# Designing a nanobody against a bacterial ABM domain

How does a binder grip a helix and a neighbouring β-strand at once? That is the problem posed by this site on a bacterial ABM domain-containing protein. Charged, polar and oily groups lie close together, and each polar group that a binder shields from water needs a new partner.

The target sequence, which may be one domain of the protein: MAVKILIKRKFKHGNIQAASRFVINNRSGAMQQPGYISSETLRSIDDKDKILVVSMWENMEAWEAWKNSEIRKANVAELNDYLIGEAEYERYSLGLPLE

The starting nanobody: QVQLQESGGGLVQAGGSLRLSCAASGSIFSDLDLGWYRQAPGKLRELVAAIDSGGSINYADSVKGRFTISRDNAKNTVYLQMNSLKAEDTAVYYCNALSQNGWSNRRYWGQGTQVTVSS

Here is the predicted structure of the unmutated complex.
Amino acid sequence: MAVKILIKRKFKHGNIQAASRFVINNRSGAMQQPGYISSETLRSIDDKDKILVVSMWENMEAWEAWKNSEIRKANVAELNDYLIGEAEYERYSLGLPLE
Amino acid sequence: QVQLQESGGGLVQAGGSLRLSCAASGSIFSDLDLGWYRQAPGKLRELVAAIDSGGSINYADSVKGRFTISRDNAKNTVYLQMNSLKAEDTAVYYCNALSQNGWSNRRYWGQGTQVTVSS
């Protein structure tokens, strides 16, 4: 079942420009995964230091394989130096709970 | 939205050749990264060959020297020339396109075409 992954990042003031290459590297790496469907990178209108990545994956296994890959881990470790706190992850599936 | 249609699969003798084609519609073809994946029964889908929008090419080690990927931007078509086919090349072959349009990106798949290599 397809899933949407929301990754919320709060950057230290003025740091998004310096961190942009790592955000792009994460996007490029995710796009190479066979279970990747789509993604969008969004800036918050209300908080200029906040970036939202929304991605869609064929299933949770595909997302978890990418999230736990050595390539992603290394890039996230570099990206973390630019953040306030850690990235916040939210996971969604389509539809309503009908049971 | 990109639509992909594979053709050229079929039954072939070991040592033979096939040429797969994939016609794309619904987007600017020259901007797409394109590729071929395959999936044999009971196995994970694996990359066979890729050609990006800049023309850079990558092959799986198992097909290097035997398979050639190419693209014809005028015909909106990506090709896979498969030579010296082996039984282990038997799989469903999927065309793949990756649209990189700024900060909104999407991967597309065709329905697949069966390639069966008999001895």

Every gain, loss and neutral result here is a computed estimate rather than a measurement, as is every structure. Residues are numbered sequentially along each chain, not by an antibody scheme. Each round edits the best design so far, called the parent sequence, and is judged against it.

## Round 1: N58I

Binder Asn58, in CDR2, has no lasting contact with the target. Replacing it with isoleucine leaves the prediction essentially unchanged, and the edit is not kept. Ile58 finds no steady partner either, which probably explains the tie.

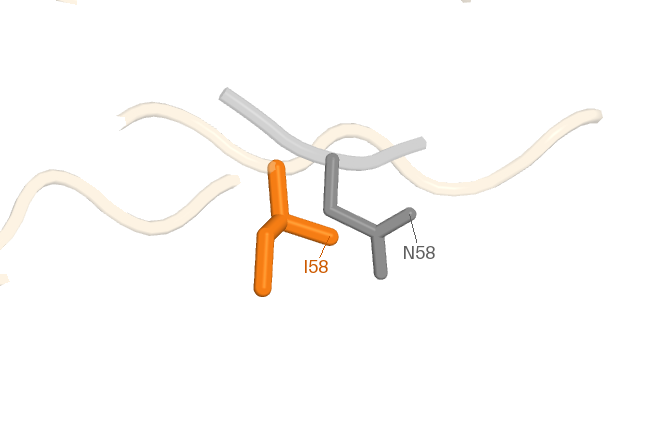
N58I, with the old side chain gray and the new one orange; target residues, blue in close-ups, are too distant to be drawn here. The close-ups each come from a single predicted structure, whose polar contacts are dashed; only those that persist from model to model count as bonds in the text.

## Round 2: R106N

Binder Arg106, in CDR3, lies against target Ile37 and Ser38. With asparagine in its place, the design ranks far lower. No reliable binding arrangement emerges, so we can only infer that the short amide fails to cover the strand as arginine does.

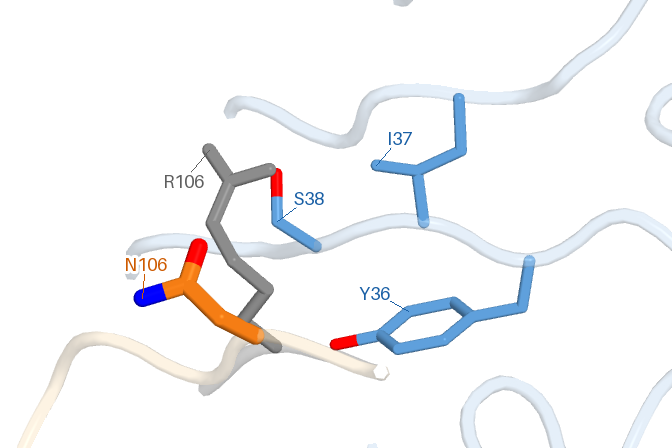
R106N beside target Tyr36, Ile37 and Ser38.

## Round 3: L98Y and G102E

Both edits fall in CDR3, where Leu98 rests against target Met31 and Tyr36, and the backbone of Gly102 hydrogen-bonds to target Arg27. Together they bring a large predicted loss. The nanobody cannot be placed with confidence. Either larger side chain might crowd the interface, but this round cannot separate their effects.

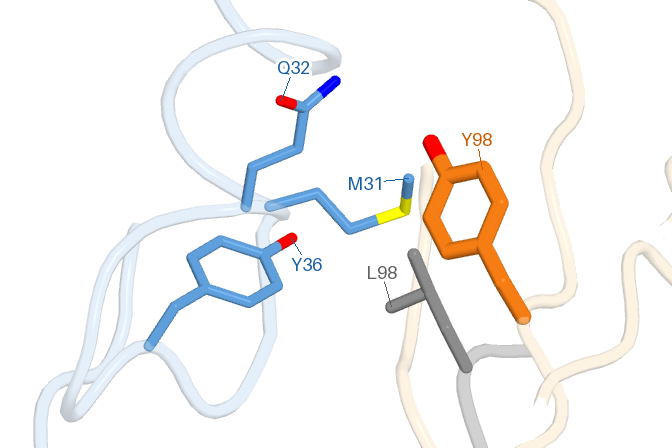
L98Y with target Met31, Gln32 and Tyr36.

## Round 4: G102A

This edit adds a methyl group to binder Gly102, whose backbone bonds to target Arg27. It is predicted to weaken binding greatly, and leaves the complex poorly defined. Glycine permits tight turns and close approaches, so the loop may have no room for a side chain here. That would also fit the result with glutamate.

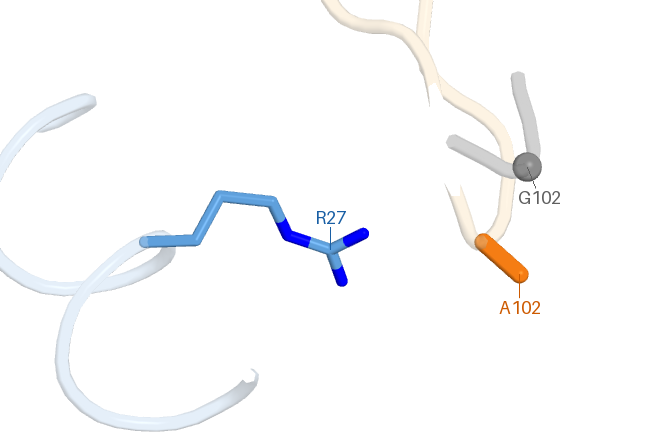
G102A near target Arg27.

## Round 5: L98I

Binder Leu98, touching target Met31 and Tyr36, becomes its isomer isoleucine. The variant comes out ahead in the prediction, and L98I enters the parent sequence.

Ile98 keeps the Met31 contact but not that with Tyr36, while binder Arg107 gains hydrogen bonds to the backbone of target Pro34 and Tyr36. Moving the side chain's branch point may let CDR3 settle better, so the benefit could arise away from the edited residue.

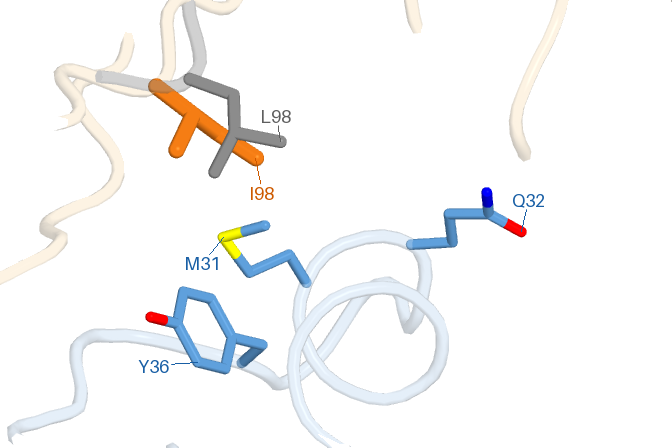
L98I with target Met31, Gln32 and Tyr36.

## Round 6: W103Y

Binder Trp103 contacts target Ile24, Arg27 and Thr41, and pairs with Thr41 through a main-chain hydrogen bond. Tyrosine here ranks lower. The main-chain bond survives but the packing disappears, suggesting that the smaller ring cannot span the distance from strand to helix.

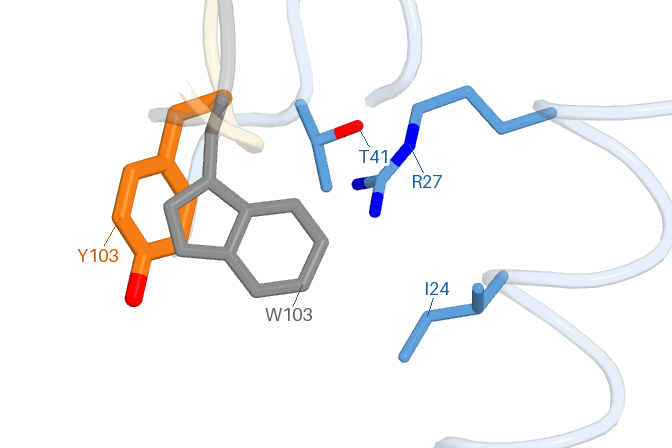
W103Y among target Ile24, Arg27 and Thr41.

## Round 7: I98T

Binder Ile98, which sits against target Met31, becomes threonine. The result is a large predicted loss. Thr98 only grazes Met31, and binder Arg107 loses its bonds to the backbone of target Pro34 and Tyr36. Threonine branches as isoleucine does, but is probably too small or too polar to cover the methionine.

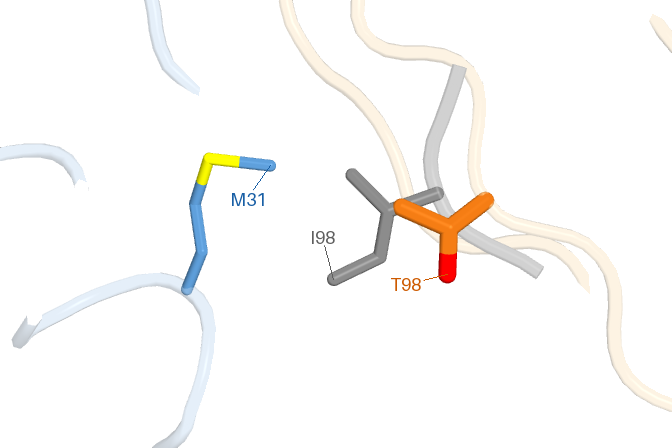
I98T next to target Met31.

## Round 8: R106F and R107W

In the parent sequence, Arg106 touches target Ser38. Binder Arg107 lies against target Tyr36, pairs main chains with Ile37, and hydrogen-bonds to the backbone of Met31, Gln33, Pro34 and Tyr36. Making both arginines aromatic puts the design far behind in the prediction.

There is no dependable model of the new contacts. Tryptophan cannot reproduce arginine's fan of hydrogen-bond donors, a plausible cause, though the phenylalanine may also contribute.

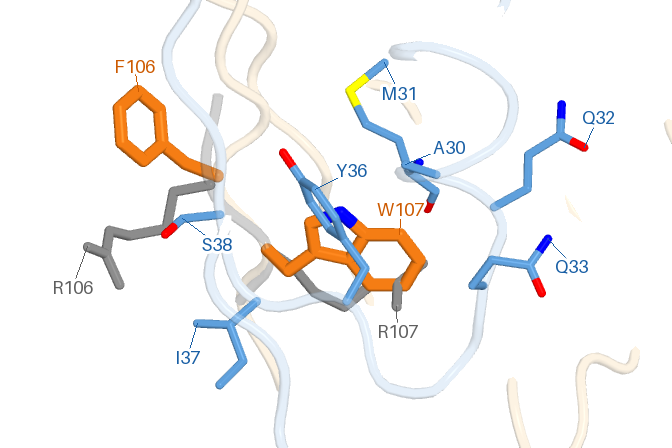
R106F and R107W laid onto the earlier design's pose, with target residues including Met31, Tyr36, Ile37 and Ser38.

## Round 9: N105R

Binder Asn105 touches target Met31, and its backbone hydrogen-bonds to Tyr36 and to the main chain of Ser39. Arginine here is predicted to strengthen binding, so N105R joins L98I in the parent sequence.

Arg105 keeps the Ser39 bond and lies against target Arg27, despite their shared positive charge. Elsewhere, binder Tyr37 gains a bond to the backbone of target Met31, binder Leu47 meets target Gln32, and binder Ile98 reaches target Tyr36. In exchange, binder Gly102 loses its bond to target Arg27, and binder Trp103 leaves target Ile24 and Arg27. The interface seems to shift, with new framework contacts perhaps helping to outweigh those losses and the repulsion.

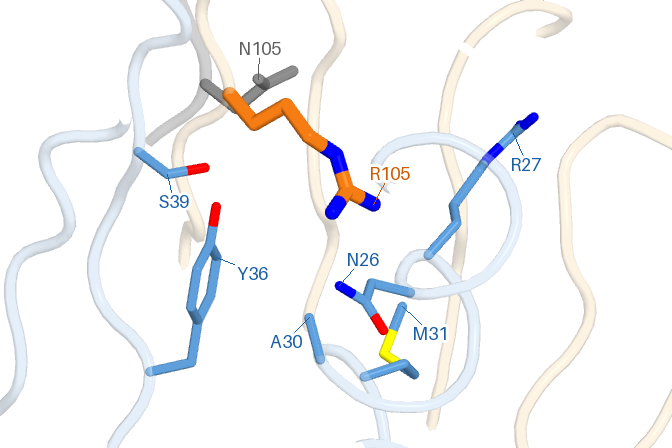
N105R with target residues including Arg27, Met31, Tyr36 and Ser39.

## Round 10: G35R and S104T

Binder Gly35, in CDR1, just reaches target Met31, while binder Ser104 brushes target Ser39 and Glu40. The double edit ranks far lower and yields no trustworthy complex. Arginine may be too bulky, or threonine may disturb CDR3, but neither effect is isolated. Light contact need not mean spare room.

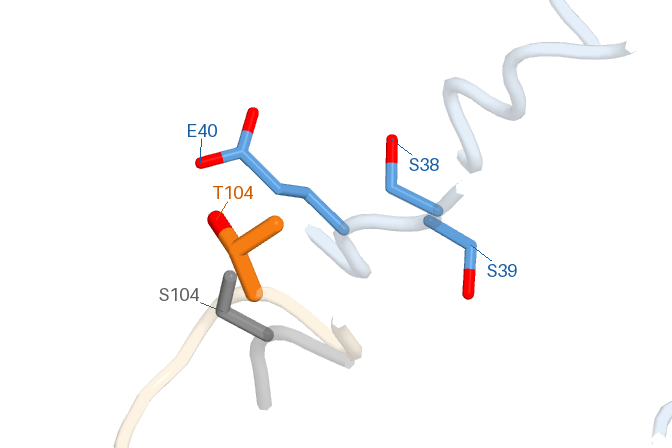
S104T laid onto the earlier design's pose, near target Ser38, Ser39 and Glu40.

## Round 11: R107I

Binder Arg107 now hydrogen-bonds to the backbone of target Ala30, Met31 and Gln33, and both touches Ile37 and pairs with its main chain. Substituting isoleucine causes a large predicted loss, with the binding geometry left uncertain. A hydrocarbon side chain cannot donate hydrogen bonds, so this single edit supports the idea that Arg107 anchors CDR3 at the end of the target helix.

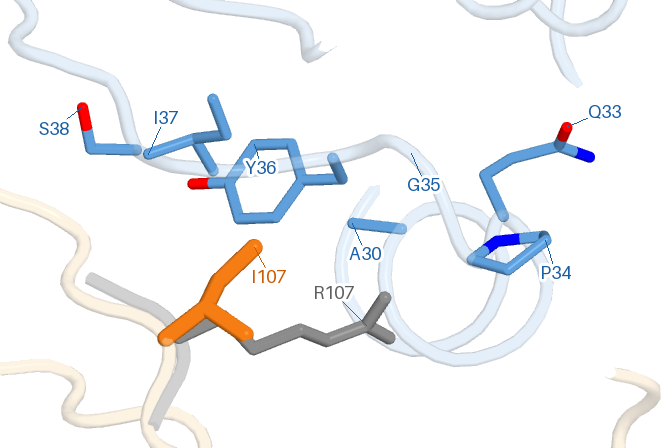
R107I laid onto the earlier design's pose, with target residues including Ala30, Gln33, Tyr36 and Ile37.

## Round 12: D33W

Binder Asp33, in CDR1, forms a salt bridge with target Arg27. The tryptophan variant comes out behind in the prediction. Its ring meets target Arg27 and Met31, but binder Arg105 loses its packing against Arg27. The added surface apparently does not repay the lost negative charge, which may also help the two arginines sit together.

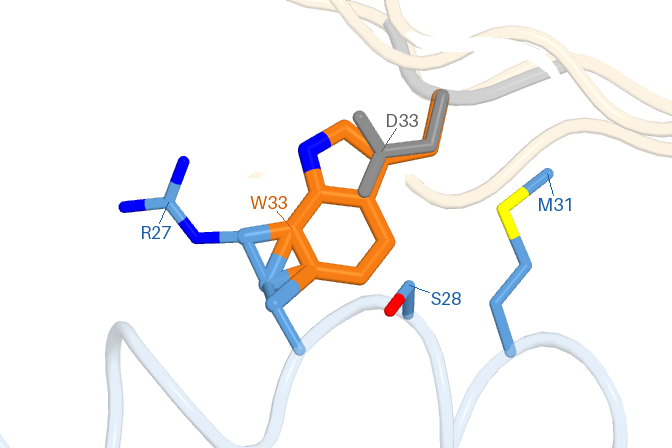
D33W beside target Arg27, Ser28 and Met31.

## Round 13: I98V

Binder Ile98 now nestles against target Ala30, Met31 and Tyr36. Shortening it by one carbon, to valine, is predicted to weaken binding sharply. Val98 retains only Met31. Because valine is nonpolar and fares poorly just as threonine does, reach seems to matter here, and branching near the backbone is not enough.

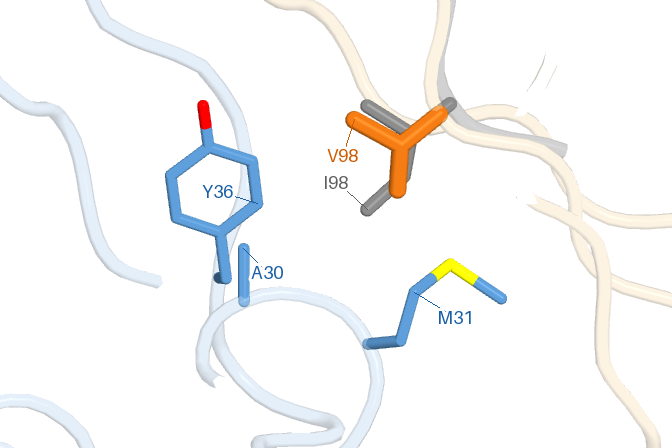
I98V with target Ala30, Met31 and Tyr36.

## Round 14: D31R and D33S

Binder Asp31 makes glancing contact with target Arg27, the salt-bridge partner of binder Asp33. With both aspartates replaced, the design ranks lower. Arg31 has no stable partner, and Ser33 touches target Met31 instead of bridging to Arg27. The edits are not separated, but the result agrees with round 12 in suggesting that negative charge suits this part of CDR1.

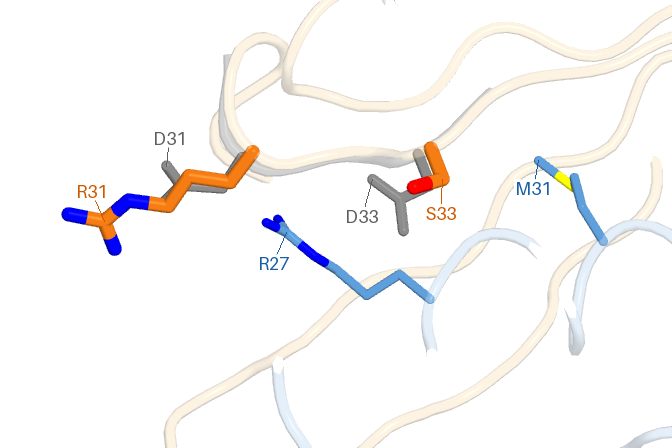
D31R and D33S near target Arg27 and Met31.

## Round 15: N58H

Binder Asn58 now skims target Gln32. Histidine here makes no appreciable difference to the prediction, so the parent sequence stands. His58 does settle against Gln32, but contact with a flexible polar side chain may be worth little.

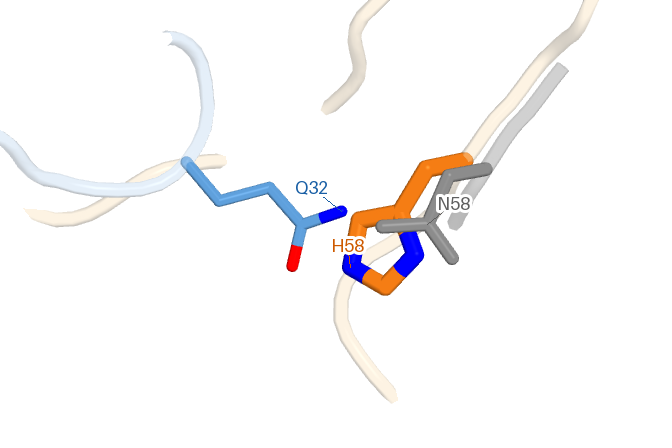
N58H next to target Gln32.

## Round 16: S104Y and R107Y

Tyrosines replace binder Ser104, in faint contact with target Ser39 and Glu40, and binder Arg107, bonded to the backbone of target Ala30, Met31, Gln33 and Ile37. The pair falls far behind in the prediction, with no convincing placement on the target. Losing Arg107 could be enough, given round 11, so the effect of Tyr104 remains unknown.

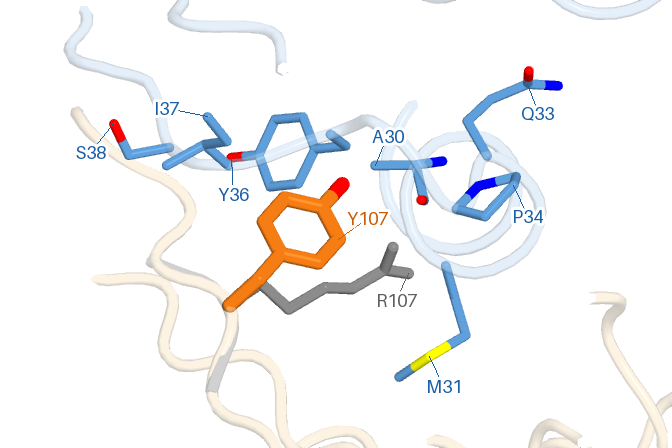
R107Y laid onto the earlier design's pose, with target residues including Ala30, Met31, Gln33 and Ile37.

## Round 17: N58I and N96T

Binder Asn58 lightly contacts target Gln32, and binder Asn96, at the start of CDR3, only just meets target Met31. Editing both gives a predicted gain, and both edits are carried forward.

Ile58 still only brushes Gln32, whereas Thr96 fits against Met31. Binder Ala50 also reaches that methionine, and binder Arg105 now touches target Tyr36 and bonds to it through its own backbone. Better enclosure of Met31 is a plausible explanation. N58I alone is neutral in round 1, but on a different parent sequence, so the gain belongs to the pair.

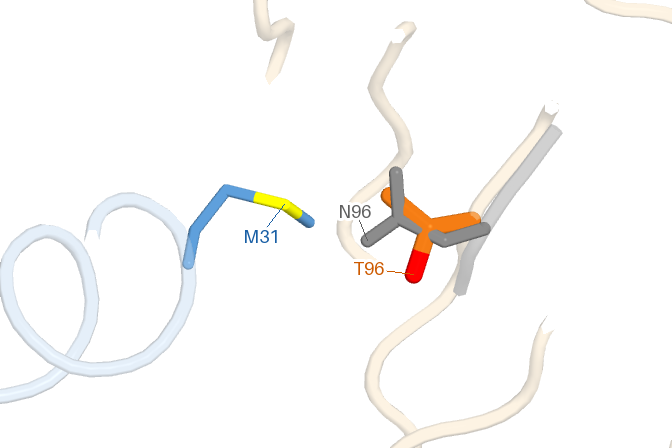
N96T beside target Met31.

## The best design

The design from round 17 is the best overall. It carries N58I, N96T, L98I and N105R, ranks far higher than the starting nanobody, and has a confidently predicted interface.

Its sequence: QVQLQESGGGLVQAGGSLRLSCAASGSIFSDLDLGWYRQAPGKLRELVAAIDSGGSIIYADSVKGRFTISRDNAKNTVYLQMNSLKAEDTAVYYCTAISQNGWSRRRYWGQGTQVTVSS

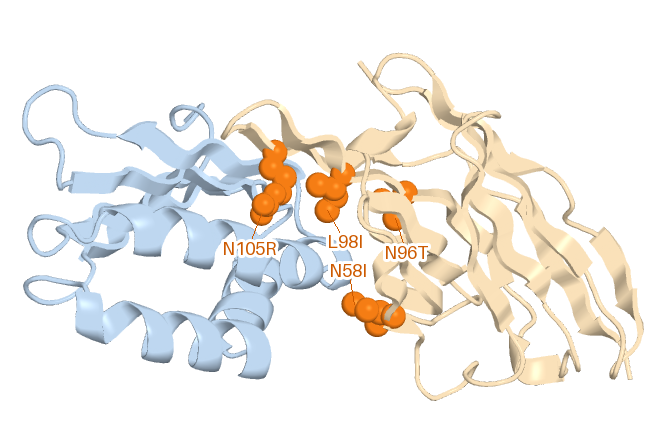
The whole final complex, with the target pale blue, the binder pale orange and the side chains that differ from the start as orange spheres.

## What this target wants from a binder

The predictions favor a CDR3 that runs along the target strand, with binder Trp103, Arg105 and Arg107 pairing main chains with target Thr41, Ser39 and Ile37, respectively. Their side chains matter too. Position 103 favors a ring large enough to reach the helix, 105 does better with arginine than asparagine, and 107 favors arginine's hydrogen bonds to the target backbone. Arginine at 106 and glycine at 102 are also worth keeping.

Around target Met31, the predictions favor a close, largely nonpolar fit, supplied by binder Ile98 together with Thr96 and Ala50. Near target Arg27, they favor a negative charge at binder position 33. The framework completes the modelled interface, with binder Tyr37 bonding to the target backbone, and Leu47 and Trp109 meeting target Gln32 and Pro34.

The edits to avoid, by these predictions, are those that shorten binder Ile98 or Arg106, add a side chain at Gly102, shrink Trp103, or remove the charged groups of Asp33 and Arg107.